# Designing an antibody Fv against ferrous iron transport protein A

Target, ferrous iron transport protein A from an Acholeplasmataceae bacterium: MRRIVLPKDKKVEDCFYIENDKVITLNNLKKNQIAKVLKIDIPSSTLRRRLLDMGLTKNTEVMVVNVAPFGSPITIKLRDYQLSVRKKDLENVIVEVIS

Starting Fv: VH: QVQLQESGPGLVAPSQSLSITCTVSGFSLTSYQVNWVRQPPGKGLEWLGMISTSGNTQYNSALKSRLSISKDNSKSQVFLKMNSLHTDDTARYYCARIESFRIAYWGQGTTVTVSS VL: DIVLTQSPASLSASVGETVTITCRASGNVKNLFAWYQQKQGKSPQLLVYYVKKLADGVPSRFSGSGSGTQYSLKINSLQPDDFGSYYCQHTDPPSTFGGGTKLEIK

Here is the predicted structure of the unmutated complex.
């Protein structure tokens, strides 16, 4: 992956790769991992609205506290509450792993 | 700018009740939970309890029977009440705003002395 | 409530040395774990959260580590401004603090 950095004091700014191992979908966040929501990349406005109403807004920090047998539902902790959400509903929630 | 300011009675007699008001500015109590923490003179920090954005509370189990936390969102105030005071309740009392899962903003605290 | 046993209670070290403070939890804290610094007469200040994430403005000579029930704060190249008290915290309500470590320089 190439990254373009705008220079202030360099003649040529590098085309370089960002290692995006930290940027994943929320459905792939592991138990006890913590991530920051970057965006919800979903064409459906109904599901997008529901996820936003649940509190999955930009910059919200979330932690997976439990993954049920067979991988779904996933229980996440955010703000001052917990939610159990189907794994598939989180597949388009883009997050950055913090810890 | 985020600020929290505690205001309390200073000196209180044993067996009486303590009331402390935390006045906040720069944020809404509907968006952030607040914690209460105390520190006896020369001793460590002790978590007392919290009030969530929706008004739910949780308390230190050892103190739960004597503690009550409430708030008034429209006045930007959080209230701590503690009943049946002992001299051991002498401490500096802090309110603090939670940033996700950590305390990022602390008030300067107010000292309460429990003495005859 | 989870009990945090913090050690040592008191520590003296010289500028430039490396020190480690430890905190043992009586149960699983699930990465909801923080460290605070408190200078004499001041409110505590957040130092580390989520076990190892540095708060804004905290120098990289501070580092947190741990998992399960054992956690540590390490301060490399100790500076005069680092003296004071340090507290660990399990941040999930009902929350608890460790007993504290007083760090004296020299």
């Amino acid at each position: 992956m190439r990254r373009i950095v705008l220079p202030k004091d360099k003649k040529v700014e590098d085309c370089f790769y960002i290692e995006n191992d930290k940027v994943i979908t929320l459905n792939n966040l592991k138990k006890n991992q913590i991530a920051k929501v970057l965006k919800i990349d979903i064409p459906s406005s109904t599901l997008r609205r529901r996820l936003l109403d649940m509190g999955l807004t930009k910059n919200t920090e979330v932690m997976v506290v439990n993954v049920a047998p067979f991988g779904s539902p996933i229980t996440i902790k955010l703000r001052d509450y917990q939610l159990s959400v189907r794994k598939k509903d989180l597949e388009n929630v883009i997050v950055e792993v913090i810890s | 700018q985020v600020q929290l300011q505690e205001s309390g009675p200073g000196l209180v007699a044993p067996s009486q009740s303590l009331s402390i008001t935390c006045t906040v500015s720069g944020f809404s109590l509907t968006s952030y939970q607040v914690n209460w923490v105390r520190q006896p003179p020369g001793k460590g920090l002790e978590w007392l309890g919290m009030i969530s954005t929706s008004g739910n509370t949780q308390y230190n189990s050892a103190l739960k029977s004597r503690l009550s936390i409430s708030k008034d969102n429209s006045k930007s105030q959080v209230f701590l009440k503690m009943n049946s005071l002992h001299t051991d309740d002498t401490a500096r009392y802090y309110c603090a705003r939670i940033e996700s899962f950590r305390i990022a903003y602390w008030g300067q605290g107010t000292t309460v002395t429990v003495s005859s | 409530d989870i009990v945090l046993t913090q050690s040592p209670a008191s520590l003296s070290a010289s500028v430039g040395e490396t020190v480690t403070i430890t905190c043992r939890a009586s149960g699983n804290v699930k990465n909801l774990f923080a460290w605070y610094q408190q200078k004499q007469g001041k409110s505590p200040q957040l130092l580390v959260y989520y076990v190892k994430k540095l708060a804004d403005g905290v120098p990289s000579r501070f580092s947190g580590s741990g998992s399960g029930t054992q956690y540590s704060l390490k301060i490399n190249s100790l500076q005069p401004d680092d003296f004071g008290s340090y507290y660990c915290q399990h941040t999930d309500p009902p929350s608890t603090f460790g007993g504290g470590t007083k760090l004296e320089i020299k």

The site comprises the target's strand residues Asn32 to Ile34, Glu61 to Met63, Lys77, Leu78, Ile98 and Ser99, plus loop residues Arg79 and Asp80. Antibody residues are marked VH or VL, and unmarked residues belong to the target. Numbering runs sequentially along each chain rather than following an antibody scheme.

All structures and binding outcomes here are predicted, not measured. Each design is built on and compared with the reference, the best design so far.

## VH Arg102→Asn

In the starting Fv, VH Arg102 of CDR-H3 forms a salt bridge with Glu61. Asparagine is predicted to weaken binding greatly. The Fv can no longer be placed reliably, probably because a short, neutral amide cannot replace the charge pair.

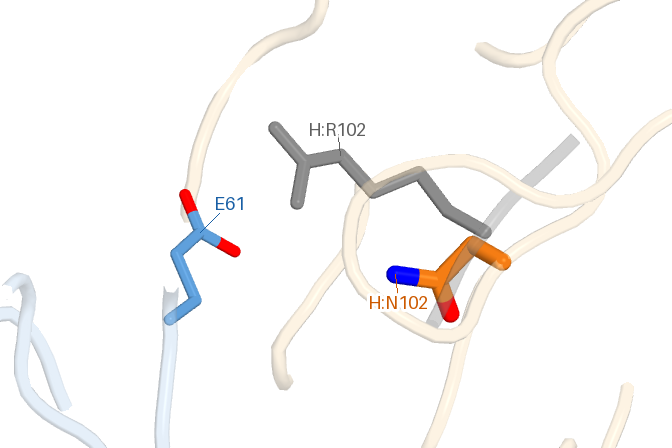
VH Arg102→Asn beside Glu61, with the old side chain gray, the new one orange and the target blue. Throughout, dashed lines are the polar contacts of just the one model drawn; the text goes by what most predictions agree on, which may be fewer bonds.

## VH Ser100→Gly

VH Ser100, in the same loop, rests against Glu61 and hydrogen-bonds to it. The change is expected to help, and this design becomes the reference. Glycine only grazes Glu61, while at Asp80, VH Ser52 gains a hydrogen bond and VH Thr53 loses its backbone one. Extra room or flexibility may be worth more here than the hydroxyl.

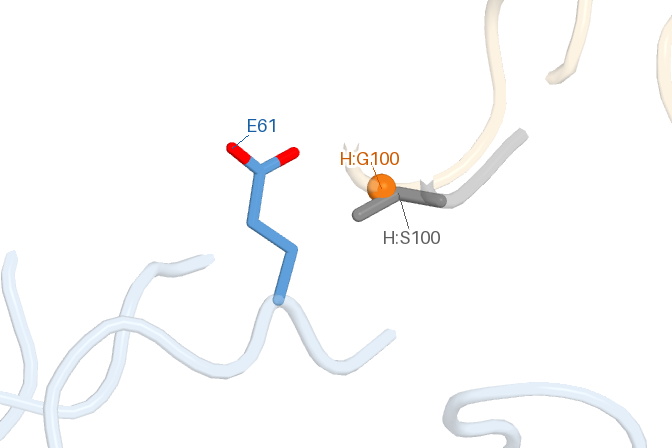
VH Ser100→Gly beside Glu61.

## VL Tyr50→Thr

VL Tyr50 in CDR-L2 lies against Ile34, Glu61, Ile98 and Ser99, hydrogen-bonding to Glu61 and, through its backbone, to Ser99. Predicted binding is much weaker with threonine. It keeps the Ile34 contact and the Ser99 bond but loses Glu61 and Ile98, apparently being too short to span the patch.

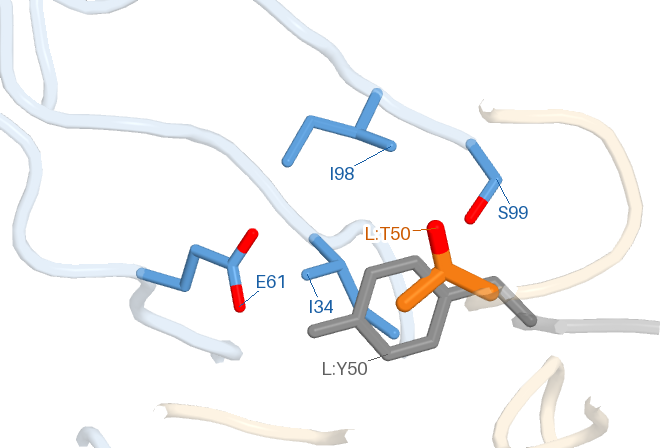
VL Tyr50→Thr with Ile34, Glu61, Ile98 and Ser99.

## VL Lys52→Ser

VL Lys52, also in CDR-L2, makes no consistent target contact. Binding is predicted to stay about the same, so the reference stands. Serine does not engage the target either, which likely explains the tolerance, although VL Tyr50 loses its backbone bond to Ser99.

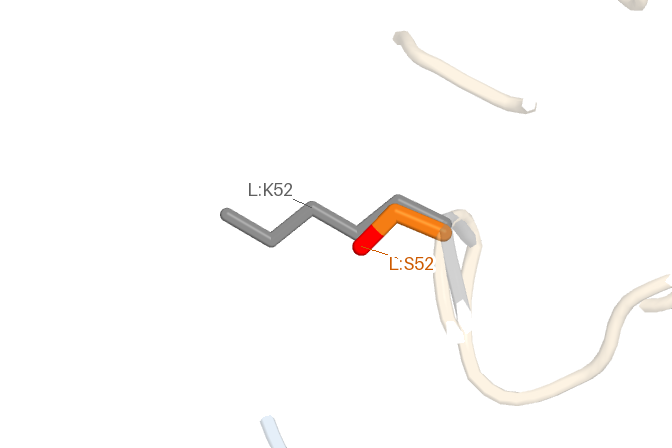
VL Lys52→Ser, with no target residue near enough to draw.

## VH Gln33→Glu, VH Ile98→Val and VL Val51→Ile

VH Gln33 in CDR-H1 hydrogen-bonds to the Arg79 backbone, while VH Ile98 and VL Val51 have no lasting target contact. Together the changes are predicted to strengthen binding, and all three carry forward. The glutamate merely brushes Asp80 and the other two stay off the target, but VH Phe101 now also reaches Glu61 and Val62. Better seating of CDR-H3 is plausible, though no single change can be credited.

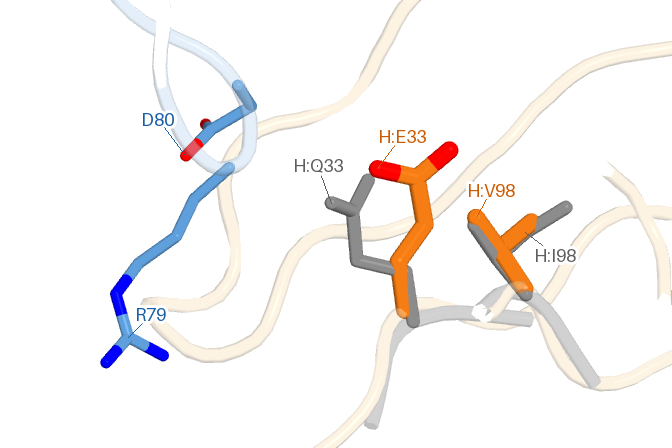
VH Gln33→Glu and VH Ile98→Val with Arg79 and Asp80.

## VH Thr53→Ser, VL Lys30→Ser and VL Asn31→Arg

VH Thr53 in CDR-H2 grazes Arg79. In CDR-L1, VL Lys30 lies against Asn32 and Met63, and VL Asn31 touches Ile34 and hydrogen-bonds to the Asn32 backbone. This combination is expected to hurt. VH Ser53 bonds to Asp80 and VL Arg31 to Asn32 and Ser99, but the arginine leaves Ile34 and VL Ser30 scarcely reaches the target. Lost packing may outweigh the added hydrogen bonds.

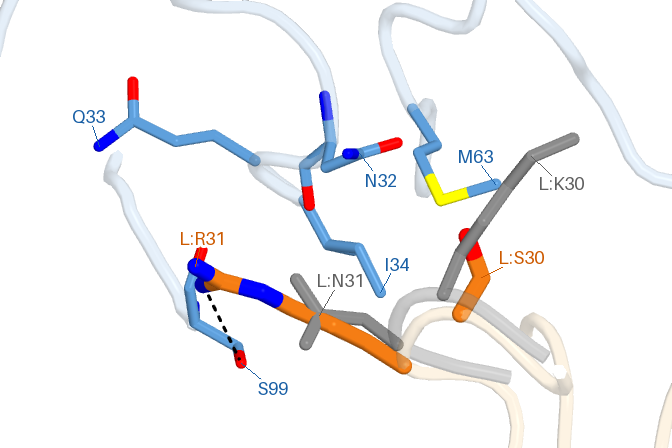
VL Asn31→Arg and VL Lys30→Ser with Asn32, Ile34, Met63 and Ser99.

## VL Asn31→Gly

This design alters only VL Asn31, the partner of Asn32 and Ile34. Glycine is predicted to weaken binding. Both contacts disappear, and CDR-H2 loosens on Asp80, suggesting that the amide helps position the whole Fv.

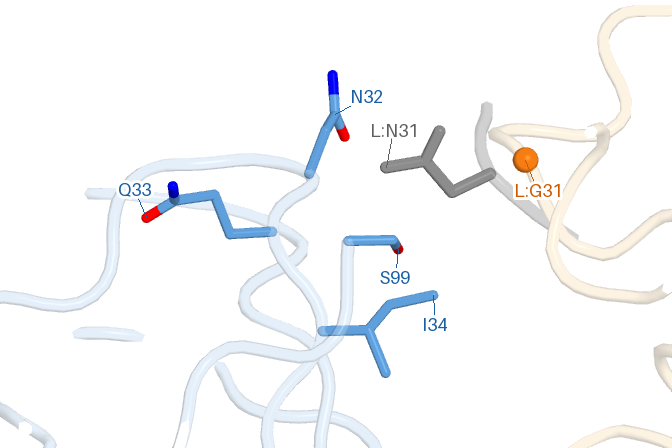
VL Asn31→Gly with Asn32, Gln33, Ile34 and Ser99.

## VH Thr53→Trp, VL Leu32→Gln and VL Asp92→Gln

VH Thr53 lightly touches Arg79, VL Leu32 sits on Met63 and Lys77, and VL Asp92 in CDR-L3 forms a salt bridge with Lys77. The set is expected to hurt severely. No dependable bound arrangement emerges. Added bulk, lost hydrophobic packing and the missing charge could each contribute.

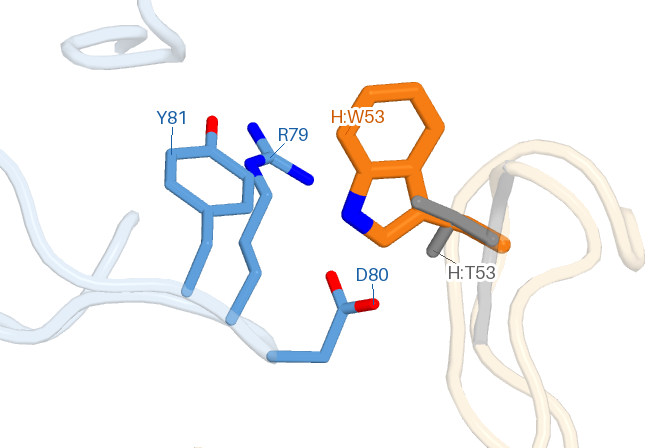
VH Thr53→Trp, laid onto the reference's pose, with Arg79, Asp80 and Tyr81.

## VH Glu33→Arg, VH Arg102→Tyr and VL Lys53→Arg

VH Glu33 brushes Asp80, VH Arg102 pairs with Glu61, and VL Lys53 in CDR-L2 rests on Ile98. Predicted binding weakens sharply. VH Arg33 gains a salt bridge with Asp80 and VL Arg53 adds a bond to the Ile98 backbone, but VH Tyr102 hardly meets Glu61. Losing that charge pair is the likeliest cause, given the earlier asparagine result, though it is not isolated here.

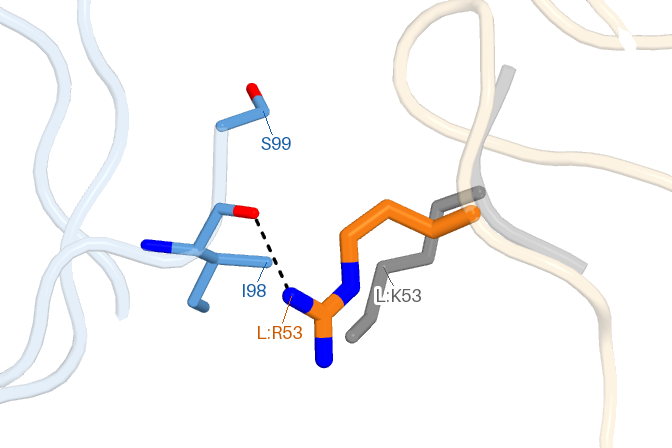
VL Lys53→Arg with Ile98 and Ser99.

## VL Lys53→Tyr

Here VL Lys53, which leans on Ile98, changes alone. Tyrosine is expected to hurt a great deal. It settles on Ser99 instead, and VH Phe101 loses Glu61 and Val62. A rigid ring may fit alongside Ile98 less well than a flexible chain.

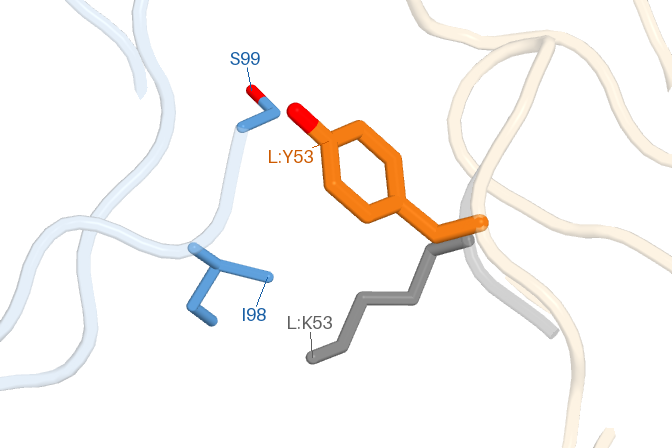
VL Lys53→Tyr with Ile98 and Ser99.

## VL Tyr50→Arg

VL Tyr50 covers Ile34, Glu61, Ile98 and Ser99 and hydrogen-bonds to Glu61. Arginine is predicted to weaken binding drastically. The Fv's placement becomes uncertain. Although arginine could in principle pair with Glu61, this result and the threonine one suggest that the patch needs the aromatic ring.

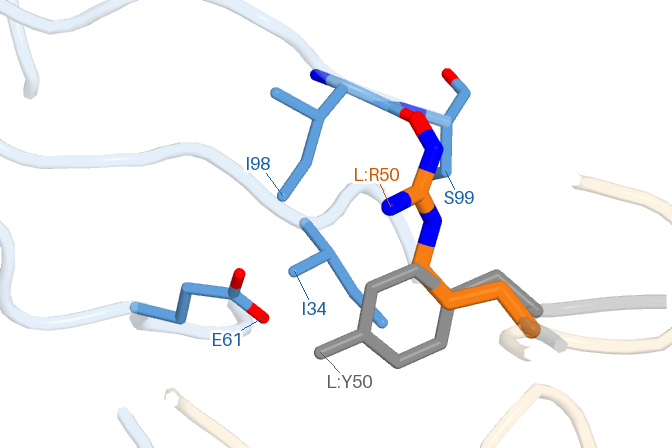
VL Tyr50→Arg with Ile34, Glu61, Ile98 and Ser99.

## VH Ser31→Asp, VH Phe101→Gln and VL Asn31→Thr

VH Ser31 in CDR-H1 skims Arg79, VH Phe101 nestles against Glu61, Val62, Lys77 and Leu78, and VL Asn31 meets Asn32 and Ile34. The prediction is for far weaker binding. VH Asp31 has no stable contact, and VL Thr31 preserves the asparagine's interactions. VH Gln101 bonds to the Arg79 backbone but retains only Lys77 of the ring's partners, making lost hydrophobic packing the leading suspect.

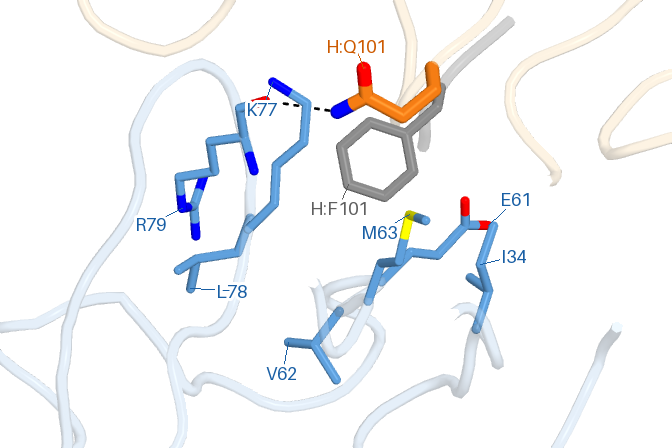
VH Phe101→Gln with Glu61, Val62, Lys77, Leu78 and Arg79.

## VL Asn31→Tyr

In the reference, VL Asn31 bonds to the Asn32 backbone and touches Ile34. Tyrosine here is expected to hurt. The ring contacts Asn32, Ile34 and Ser99 but lacks the hydrogen bond, and broader packing seems a poor exchange for a compact polar fit.

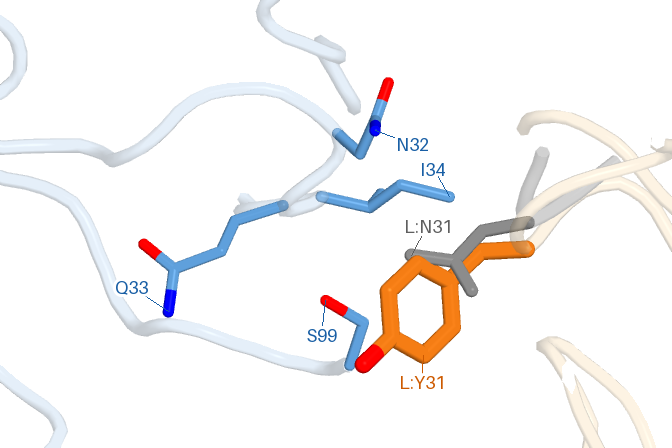
VL Asn31→Tyr with Asn32, Gln33, Ile34 and Ser99.

## VH Gly100→Lys

VH Gly100 makes only glancing contact with Glu61. Lysine is predicted to weaken binding greatly. It does form a salt bridge with Glu61, but VH Ser52 and VH Asn56 lose their hydrogen bonds to Asp80. Since glycine also outperforms serine, a side chain here may disturb how the Fv sits.

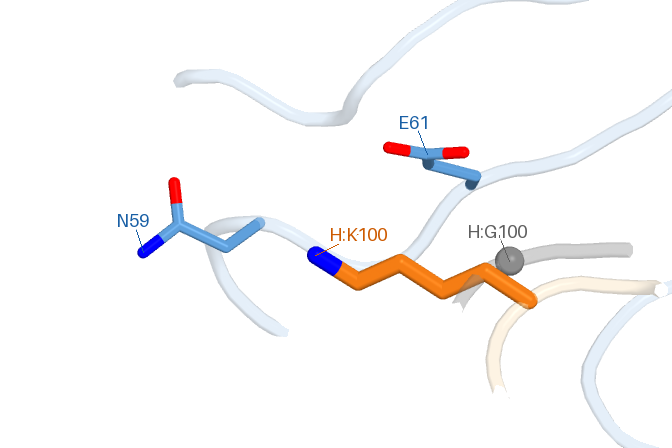
VH Gly100→Lys with Asn59 and Glu61.

## VH Ser52→Gly

VH Ser52 in CDR-H2 presses against Asp80 and hydrogen-bonds to it. Glycine is predicted to strengthen binding and joins the reference. It only skims Asp80, and VL Lys30 loses Met63, so the contacts do not explain the gain.

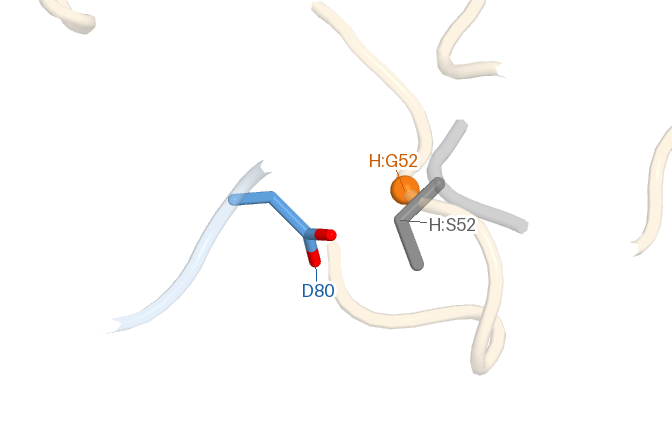
VH Ser52→Gly beside Asp80.

## VH Thr53→Ser

VH Thr53 now grazes both Arg79 and Asp80. The change is expected to make little difference and is not kept. Serine touches both just as lightly, and new hydrogen bonds from VH Ser54 and VH Asn56 to Asp80 bring no evident benefit. This hints that the VL changes caused the loss in the earlier combination containing this change, though the reference differed.

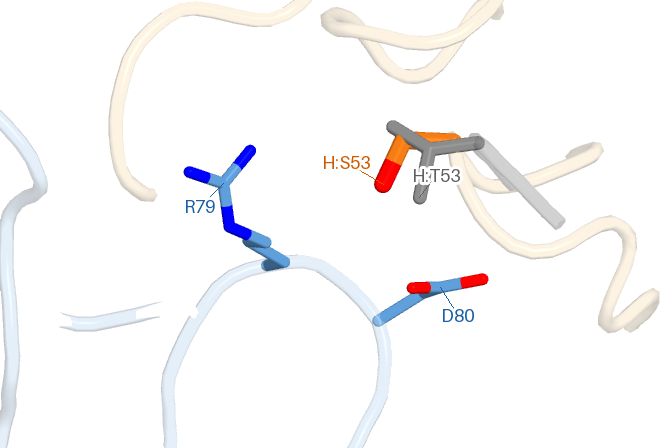
VH Thr53→Ser with Arg79 and Asp80.

## The resulting design

The best design carries VH Gln33→Glu, VH Ser52→Gly, VH Ile98→Val, VH Ser100→Gly and VL Val51→Ile. It is predicted to bind far better than the starting Fv, with a confidently modelled interface.

Final Fv: VH: QVQLQESGPGLVAPSQSLSITCTVSGFSLTSYEVNWVRQPPGKGLEWLGMIGTSGNTQYNSALKSRLSISKDNSKSQVFLKMNSLHTDDTARYYCARVEGFRIAYWGQGTTVTVSS VL: DIVLTQSPASLSASVGETVTITCRASGNVKNLFAWYQQKQGKSPQLLVYYIKKLADGVPSRFSGSGSGTQYSLKINSLQPDDFGSYYCQHTDPPSTFGGGTKLEIK

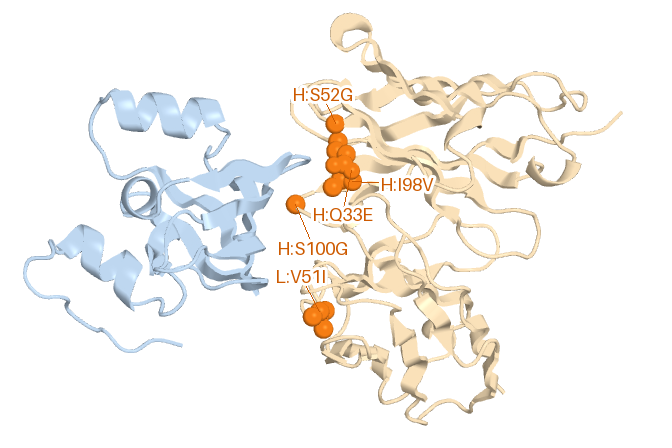
The final complex, with the target pale blue, the Fv pale orange and side chains that differ from the start as orange spheres.

## What this target wants from a binder

The predictions favor arginine at VH 102, paired with Glu61, and two aromatic rings nearby. VH Phe101 covers Ile34, Glu61 to Met63, Lys77 and Leu78, although its only replacement comes with other changes. VL Tyr50 spans Ile34, Ile98 and Ser99 while bonding to Glu61.

Around this core, they favor a compact hydrogen-bonding asparagine at VL 31 and a flexible lysine at VL 53. VL Leu32 on Met63 and VL Asp92 opposite Lys77 look worth keeping, though neither is tested alone. Glycine is preferred at VH 52 and VH 100, even at the cost of hydrogen bonds. The Asp80 edge, held by VH Asn56, seems more forgiving and tolerates the like charge of VH Glu33.

The predictions argue against removing the rings or the Glu61 charge pair, adding bulk at VH 100, and placing tyrosine at VL 31 or VL 53. Extra polar contacts are not expected to make up for a disturbed core.